Computed substitutions in a minibinder against a mycobacterial DUF3237 domain-containing protein

The site considered here sets a mixed chemical problem. Part of it is greasy, formed by phenylalanine, leucine and valine side chains, and part is polar, with several acidic residues and exposed backbone around it. A binder must bury apolar surface in the first part without leaving charges poorly matched in the second. The target is a DUF3237 domain-containing protein from Mycobacterium, and the binder is an 87-residue minibinder. Every structure and outcome below is computed; none has been tested at the bench.

Target sequence: MRLTYEFEWTVAAEQPSDIGRLDNGVLHHHVLPSARLIGDRLNANSVHPGTDLFRQLDDGYAAIDVRVLMQTDDGALIHVAYQGFVEPTEAFLQAVQSLTPTEFTDQSIRTTWTLTTGDPRYNWVNRAVFIGEGRLLPAGDNRLGMQHKVYRAA

Starting design: MKKFVLEVTDPDGEVERYELEEERFNDRLIMFAFMVLLFKVRRDRERHDRDDRDDRYTRRRGIDRRSGREYFEASFRGFRAVIREER

The two are predicted to dock like this:
């Protein structure tokens, strides 16, 4: 199996809302006011604020679960969903504190992605398996954010 | 710019202190507090192999009556985080 790079994803995150304690952690809701997708075959922006169901796990990892409706530069709607895990490292923490980016190797952020569309120009995404790696990338205006590199399994 | 201090107390009562500069009390301070709590829990579990019994979680945001300044506090897995504006 080979991984083919498909796109970069950037996203900003805002105020957490406390949904509360569950069996294996604490669930928060984060608003994602903007997201951008840039690649050779896919270029899109978010249409509405997205959501992250952010779970603070009892073993000290975070689980993320993101949903965003994207529109391509030429008007197609693509629903984007991804989930995965964030390993908070000392380097990650220091970068959050100083609002600076991390390198991809400074932490383990690994995700699986599902892209869905009815538009025939982009419907190849419907049968693709995507895997991403992420890093902290501040989103401007003193906001936290993330960047993911996203690959298709071929 | 204002100076904010996050103090995190571990289950043994030991305190670690973090400083941030922000124009006001904002979401980044709260998100940082949760990231520190996660990191501390993970480090603690690497040193102590099992303490699954402490599932407590609390959070509160309020106004310090003496100073009129906002604060935030949360507890998770026996760790307590408190954010206050330093004078």
């Amino acid at each position: 199996m080979r991984l083919t790079y498909e796109f970069e994803w950037t996203v900003a995150a805002e105020q957490p809302s406390d949904i509360g304690r569950l069996d294996n952690g604490v669930l928060h809701h984060h608003v994602l006011p903007s997201a951008r997708l840039i690649g050779d075959r896919l270029n899109a922006n978010s249409v509405h604020p997205g959501t992250d169901l952010f779970r603070q796990l009892d073993d000290g990892y975070a689980a993320i679960d993101v949903r965003v409706l994207m529109q391509t530069d030429d008007g197609a709607l693509i629903h984007v969903a991804y989930q995965g895990f964030v390993e908070p490292t000392e380097a990650f923490l220091q970068a959050v504190q100083s609002l600076t980016p991390t390198e991809f190797t400074d932490q383990s952020i690994r995700t699986t992605w599902t892209l869905t569309t009815g538009d025939p120009r982009y419907n190849w995404v419907n049968r693709a398996v995507f895997i991403g790696e992420g890093r902290l990338l501040p989103a401007g205006d003193n906001r936290l954010g993330m960047q993911h590199k996203v690959y298709r399994a071929a | 710019m204002k100076k904010f201090v996050l103090e995190v107390t571990d289950p043994d009562g030991e305190v670690e202190r973090y400083e941030l500069e922000e124009e006001r009390f904002n979401d980044r301070l709260i998100m940082f507090a949760f990231m520190v709590l996660l990191f501390k829990v993970r480090r603690d579990r690497e040193r102590h192999d099992r303490d699954d019994r402490d599932d407590r979680y609390t959070r509160r945001r309020g106004i310090d009556r003496r100073s009129g300044r906002e604060y935030f506090e949360a507890s998770f897995r026996g760790f307590r985080a408190v954010i206050r504006e330093e004078r």

On the target, Phe92, Leu93, Val96 and Gln97 lie on a helix, with Glu90 near its beginning. Strands contribute Asp18, Val26, His28, Phe54 and Gln56, and loops contribute Pro16, Asp58, Asp59 and Pro88. The binder meets this surface mainly with helix 1, which spans Asp27 to Arg45 at the interface, supported by strand 2 and by residues near the C-terminal end. Each candidate below is compared with the working design, which is at first the starting design.

1. The first candidate carries E22N on strand 2 and R42P on helix 1. Once both are adopted, the binder is predicted to bind the target far more loosely, and the working design stays unchanged. Arg42 had packed on the target's Gly60, Tyr61, Glu87 and Pro88, with a salt bridge to Glu87 and a hydrogen bond to the backbone of Pro88. Pro42 makes only slight contact with Gln15 in a different pose. Asn22 exchanges a hydrogen bond to Asn142 for one to the backbone of Asp58. Proline cannot replace arginine's charge, which probably contributes to the loss.

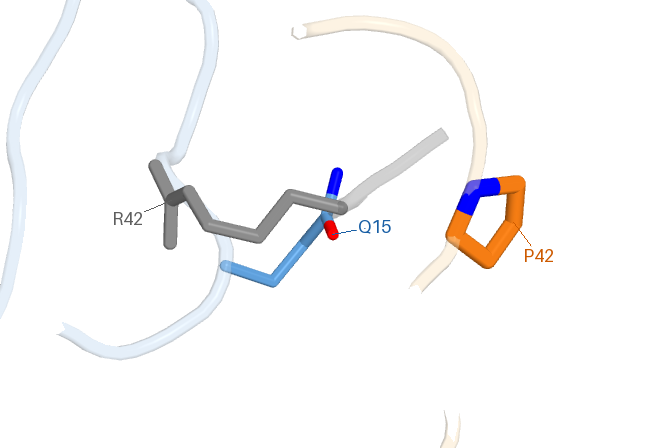
R42P, with the old binder laid onto the new pose: old side chain gray, new one orange, and the target's Gln15 blue. Dashes in these pictures mark polar contacts in a single prediction; the text counts only contacts that most of the models share.

2. The next candidate combines R28F and F32A, both on helix 1. It likely ranks alongside the working design as a binder, and is not carried forward. Arg28 had hydrogen-bonded to the backbone of the target's Val96 and Gln97; Phe28 instead packs on Pro16, Val96 and Leu144. Phe32 had covered Leu93, Val96 and Gln97, whereas Ala32 has no steady contact. The apolar contact gained at 28 may offset that lost at 32, although the pose also shifts.

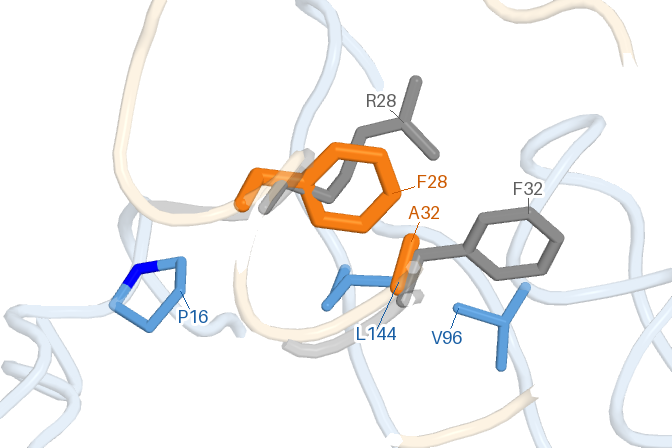
R28F and F32A, with the old binder laid onto the new pose, beside the target's Pro16, Val96 and Leu144.

3. V36L is a single substitution on helix 1. Following it, predicted binding to the target is essentially unaltered, and the working design is retained. Val36 packs on the target's Leu93, and so does Leu36; elsewhere, the binder's Phe76 gains contact with Leu57. One aliphatic side chain replaces another against an aliphatic partner, which plausibly explains the small effect.

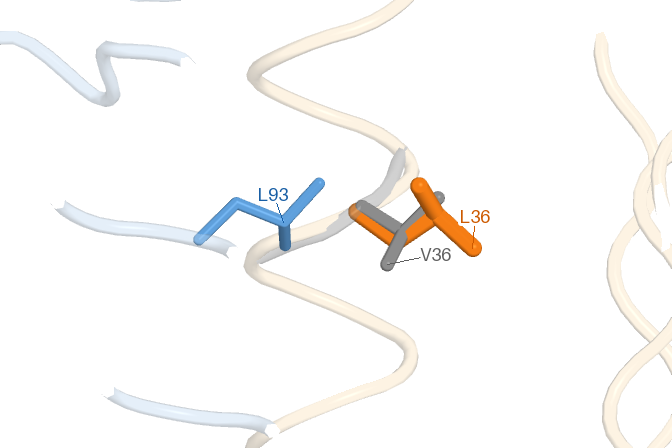
V36L beside the target's Leu93.

4. R77Y alters a loop residue near the C-terminal end of the binder. After it, the binder is predicted to show a loss in affinity relative to the working design, which therefore stands. Arg77 lies close to the target's Arg21, a like charge, while packing on Asp58. Tyr77 keeps the Asp58 contact and adds a hydrogen bond to it, and the binder's Arg45 gains one to the backbone of the same residue. Against this, Asp55 loses its backbone hydrogen bond to Arg21. On balance the contacts do not readily explain the loss.

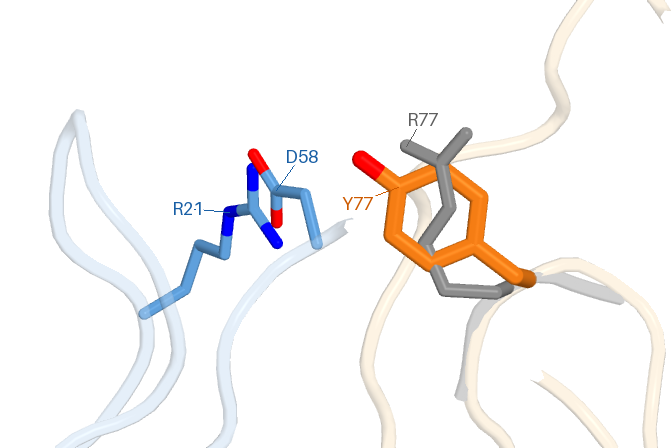
R77Y beside the target's Arg21 and Asp58.

5. M31D and V36S place two polar side chains on helix 1. As a variant of the working design, the pair is predicted to be about equally effective, and it is not adopted. Met31 had packed on the target's Pro16 and Leu144; Asp31 hydrogen-bonds to Gln15 instead. Ser36 still touches Leu93, as Val36 did. The new polar contact may compensate for the lost apolar ones, although small changes at neighbouring residues also contribute to the balance.

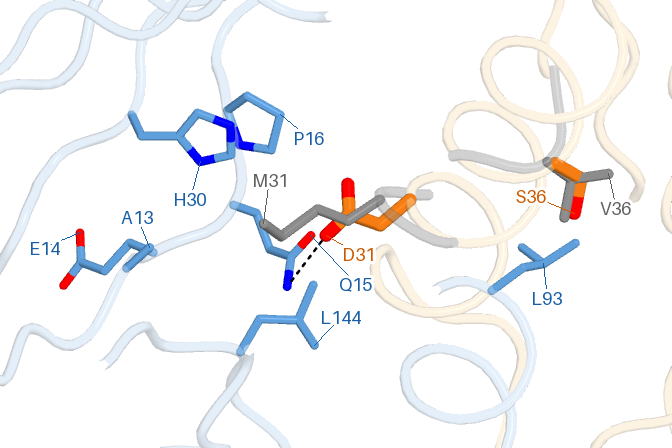
M31D and V36S beside the target's Ala13, Glu14, Gln15, Pro16, His30, Leu93 and Leu144.

6. This candidate joins F39N on helix 1 to R59I on strand 3. The model says the pair greatly weakens the interface with the target, so the working design remains. Phe39 had packed on the target's Pro88, Thr89, Glu90 and Leu93, and Arg59 on Asp18. The variant's pose is too uncertain for its new contacts to be read. Asparagine is smaller and more polar than phenylalanine, and isoleucine lacks the charge that suits Asp18; either change could contribute.

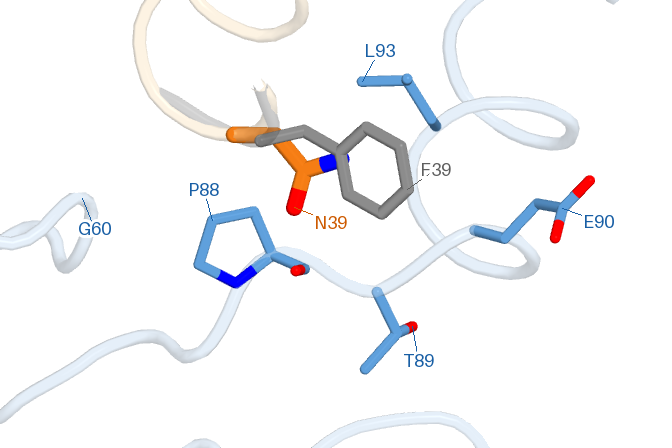
F39N, with the variant laid onto the earlier design's pose, beside the target's Gly60, Pro88, Thr89, Glu90 and Leu93.

7. F32G and L38I both fall on helix 1. Once they are adopted, the binder is predicted to bind the target more loosely, and the working design is kept. Gly32 loses the contacts that Phe32 made with the target's Leu93, Val96 and Gln97. Ile38 packs on Gln56 and Asp58, where Leu38 had met Phe54, Gln56 and Gly60. The pose shifts, and a backbone hydrogen bond from Glu19 to Gln97 disappears. The missing side chain at 32 is a likely contributor, but the pair does not isolate it.

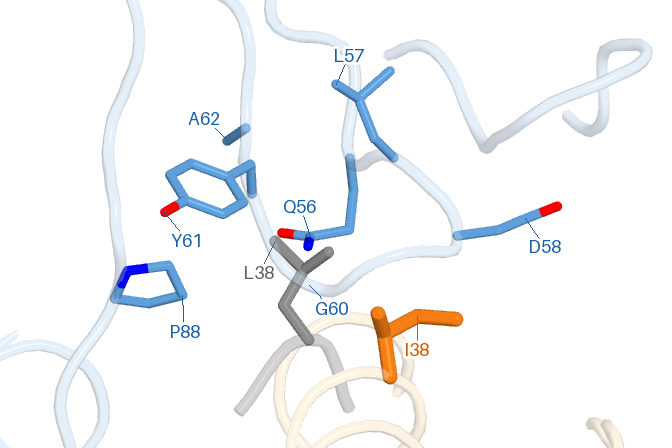
L38I beside the target's Gln56, Leu57, Asp58, Gly60, Tyr61, Ala62 and Pro88.

8. Y18F on strand 2 is paired with R42L on helix 1. With both, the binder likely ranks far below the working design, which is unchanged. Tyr18 makes only marginal contact with the target's Gln97, while Arg42 has its salt bridge to Glu87 and its hydrogen bond to the backbone of Pro88. The new pose cannot be trusted in detail. Leucine cannot form that salt bridge, a plausible part of the loss.

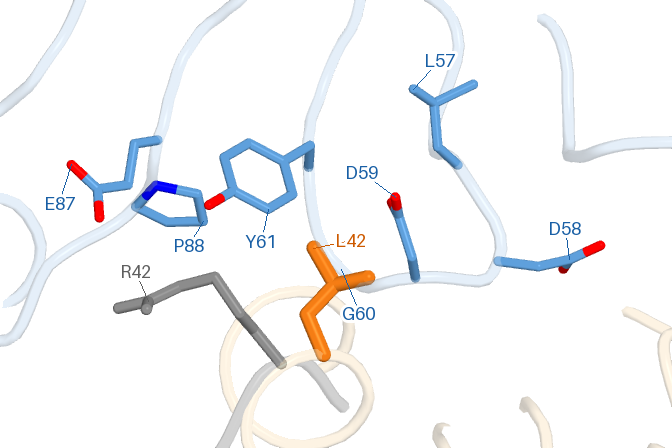
R42L, with the variant laid onto the earlier design's pose, beside the target's Leu57, Asp58, Asp59, Gly60, Tyr61, Glu87 and Pro88.

9. R42M and R45Y remove two positive charges from helix 1. Following them, predicted binding to the target is greatly reduced, and the working design is retained. Arg42 had engaged Glu87 and Pro88, and Arg45 had packed on Asp59. No reliable placement is available for Met42 or Tyr45. Losing positive charge beside these acidic target residues is likely unfavorable, though the two substitutions cannot be separated.

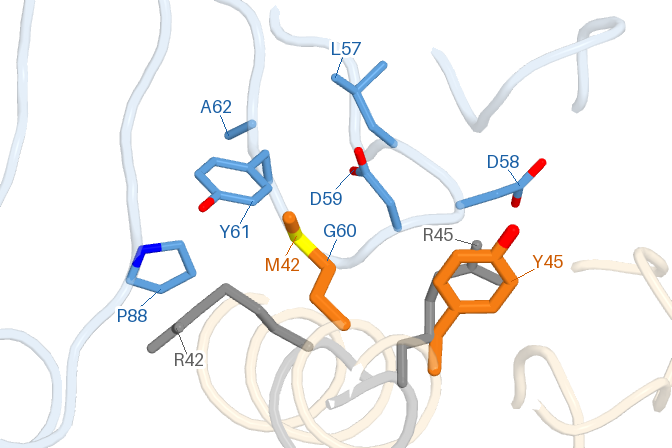
R42M and R45Y, with the variant laid onto the earlier design's pose, beside the target's Leu57, Asp58, Asp59, Gly60, Tyr61, Ala62 and Pro88.

10. R28F now appears alone on helix 1. After it, the binder is predicted to show a gain in affinity, and this variant becomes the working design. Arg28 gives up its hydrogen bonds to the backbone of the target's Val96 and Gln97, and Phe28 packs on Pro16, Val96 and Leu144. In the shifted pose, Tyr18 also packs on Gln97 and Asn26 hydrogen-bonds to Gln15. An aromatic side chain probably suits this largely apolar patch better than a charged one.

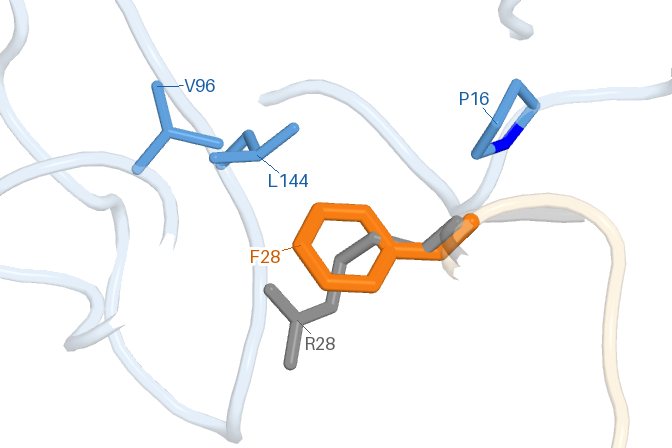
R28F, with the old binder laid onto the new pose, beside the target's Pro16, Val96 and Leu144.

11. M35K on helix 1 accompanies F76W on strand 4. As a variant of the working design, the pair is predicted to be a far weaker binder of the target, and it is set aside. Met35 packs on the target's Phe54, Phe92, Leu93 and Val96, and Phe76 on Asp58. The variant has no dependable pose. A lysine charge among such apolar neighbours is likely costly, but the share due to Trp76 is unknown.

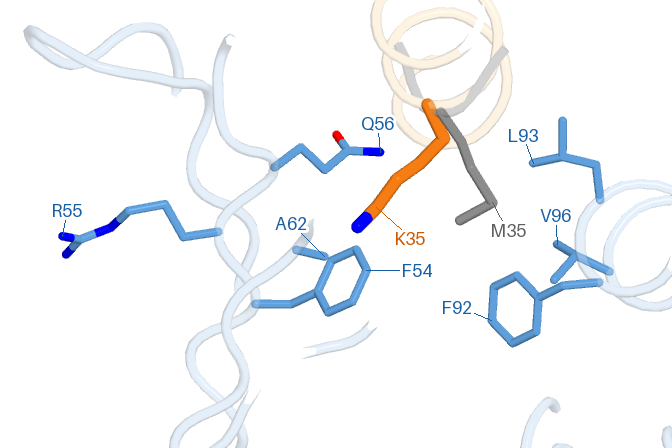
M35K, with the variant laid onto the earlier design's pose, beside the target's Phe54, Arg55, Gln56, Ala62, Phe92, Leu93 and Val96.

12. R42L returns, now with R59N on strand 3. The model says the pair weakens the interface with the target, and the working design stands. Leu42 packs on Asp59 and Pro88 but loses Arg42's salt bridge to Glu87. Asn59 loses Arg59's salt bridge to Asp18, and the binder's Arg43 loses another to Glu90. Fewer opposite-charge pairs offer a plausible reason, without assigning the loss to either substitution.

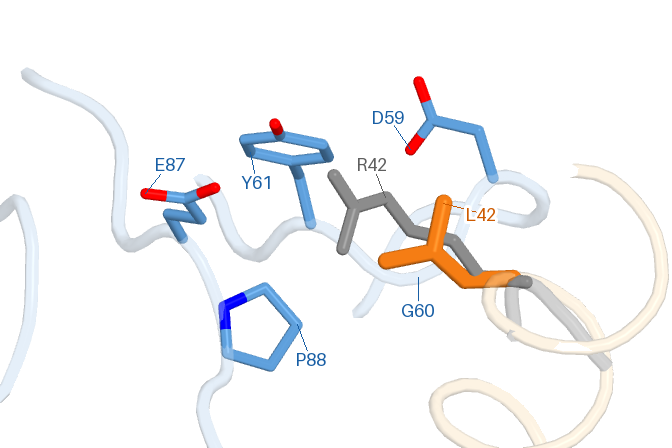
R42L beside the target's Asp59, Gly60, Tyr61, Glu87 and Pro88.

13. E19T on strand 2 is combined with F32I on helix 1. Once both are adopted, the binder is predicted to bind the target more loosely, so neither is kept. Thr19 loses the backbone hydrogen bond that Glu19 made to the target's Gln97. Ile32 still packs on Val96 and Gln97, but without an aromatic ring. Either change may matter, and Tyr18 also loses its contact with Gln97.

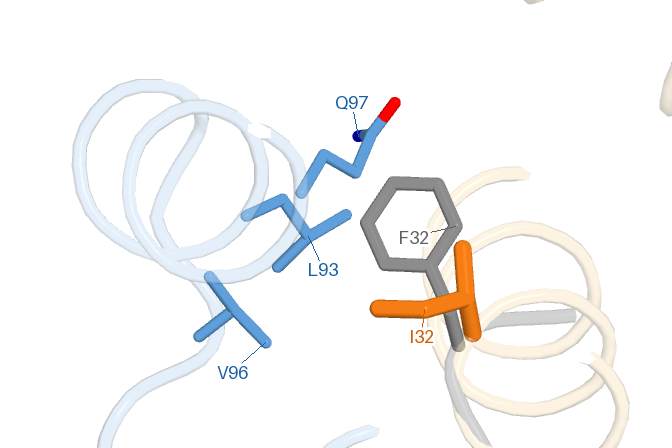
F32I beside the target's Leu93, Val96 and Gln97.

14. F32L tests position 32 by itself. With it, the binder likely ranks below the working design, which is retained. Phe32 packs on the target's Val96 and Gln97; Leu32 keeps only Gln97. The backbone hydrogen bond from Glu19 to Gln97 is lost as well. Leucine is apolar but smaller and not aromatic, so it probably fills this place less well.

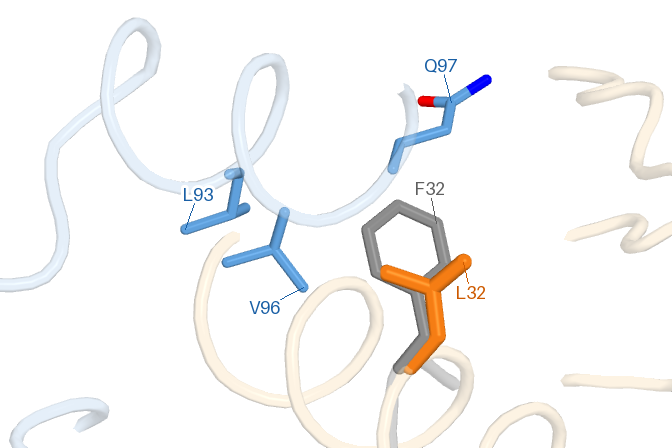
F32L beside the target's Leu93, Val96 and Gln97.

15. F32V and R43E change two helix 1 positions. Following them, predicted binding to the target is greatly reduced, and the working design is unchanged. Val32 keeps contact with Gln97 but not Val96. Arg43 had a salt bridge to the target's Glu90, whereas Glu43 has no steady contact. The smaller side chain and the reversed charge may both contribute.

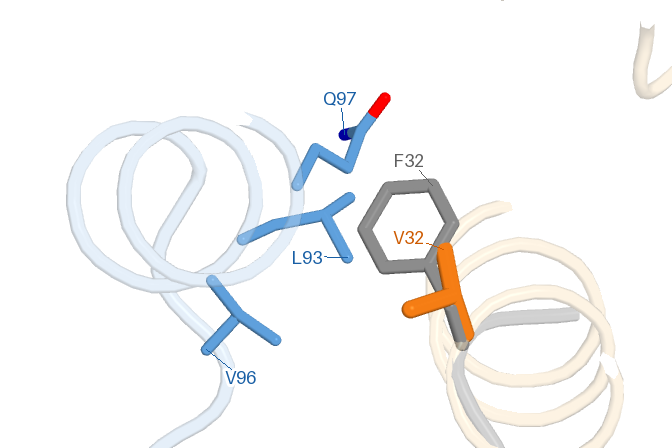
F32V beside the target's Leu93, Val96 and Gln97.

16. E22I on strand 2 is joined by D27N at the start of helix 1. After them, the binder is predicted to show near parity in affinity with the working design, which is kept. Glu22 had hydrogen-bonded to the target's Gln15; Ile22 finds no steady partner. Asp27 had contacted Pro16, Ser17 and Asp18, while Asn27 keeps Pro16 and hydrogen-bonds to its backbone. Arg42 also gains a hydrogen bond to the backbone of Pro88, so gains and losses probably offset each other.

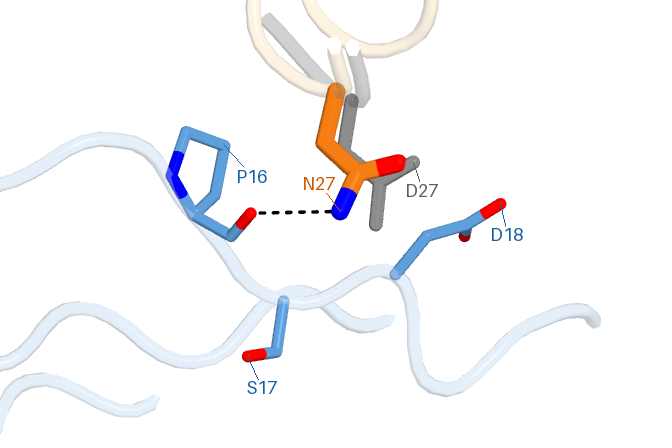
D27N beside the target's Pro16, Ser17 and Asp18.

17. E22Q on strand 2 is paired with F34E on helix 1. As a variant of the working design, the pair is predicted to be a stronger binder of the target, and it becomes the new working design. Gln22 hydrogen-bonds to Asn142, where Glu22 had reached Gln15. Glu34 still packs on Val26, as Phe34 did, but sits near the like-charged Asp18. Phe28 gains contact with Gln15 and Leu99, and Met35 gains a backbone hydrogen bond to Gln56. These wider contacts may underlie the gain, which cannot be credited to either substitution alone.

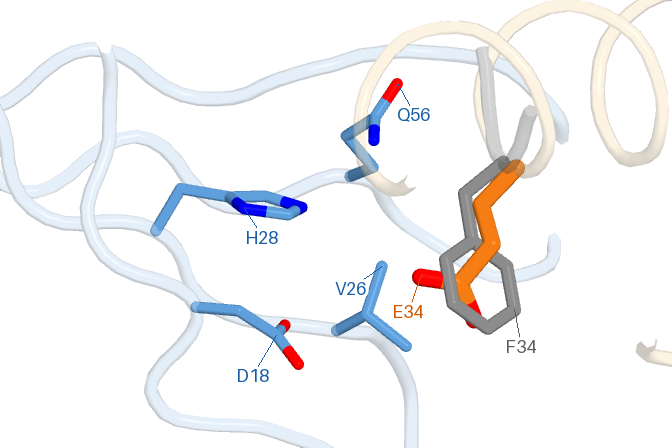
F34E beside the target's Asp18, Val26, His28 and Gln56.

18. M31Q on helix 1 is combined with F76T on strand 4. The model says the pair leaves the interface with the target about as strong as before, and the working design is retained. Gln31 keeps contact with Pro16 and His28 and hydrogen-bonds to His30, but Met31's contact with Phe54 is lost. Thr76 loses Phe76's contact with Asp58. The new polar contact may help balance these losses.

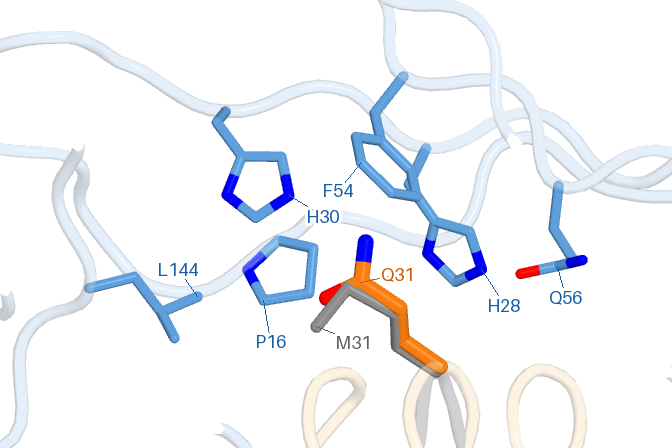
M31Q beside the target's Pro16, His28, His30, Phe54, Gln56 and Leu144.

The best design overall is the one reached with R28F, E22Q and F34E, and it is predicted to bind far better than the starting design.

Final design: MKKFVLEVTDPDGEVERYELEQERFNDFLIMFAEMVLLFKVRRDRERHDRDDRDDRYTRRRGIDRRSGREYFEASFRGFRAVIREER

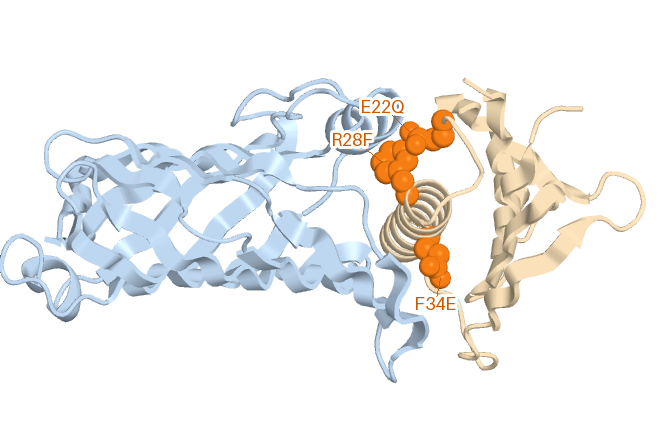
The whole final complex, with the target pale blue, the binder pale orange, and the side chains that differ from the start shown as orange spheres.

What the predictions favor is a helix that presents apolar side chains to the target's greasy patch and positive charge to its acidic rim. Position 28 carries the clearest lesson: phenylalanine, tested alone, outranks arginine beside Pro16, Val96 and Leu144. Position 32 favors phenylalanine against Val96 and Gln97. Leucine alone is worse, and glycine, isoleucine and valine appear only in weaker pairs. Alanine alongside Phe28 merely matches the start, whereas Phe28 alone improves on it.

Met35 and Phe39 supply further apolar contacts, and the predictions advise against lysine at 35 or asparagine at 39, though both were seen only with a second change. Arginine is the safer choice at 42, near Glu87 and Pro88, since every pair replacing it ranks lower; the same caution covers Arg59 near Asp18 and Arg43 near Glu90. At 77, tyrosine is predicted to be worse than arginine, for reasons the contacts leave unclear.

Other positions are more forgiving. Position 36 accepts leucine, and serine in a pair, while position 31 accepts aspartate or glutamine in pairs. Glutamine at 22 and glutamate at 34 are favored together, but their separate effects remain open. The general warning is to avoid placing charge in the apolar patch, shrinking the aromatic side chain at 32, or removing positive charge beside the target's acidic residues.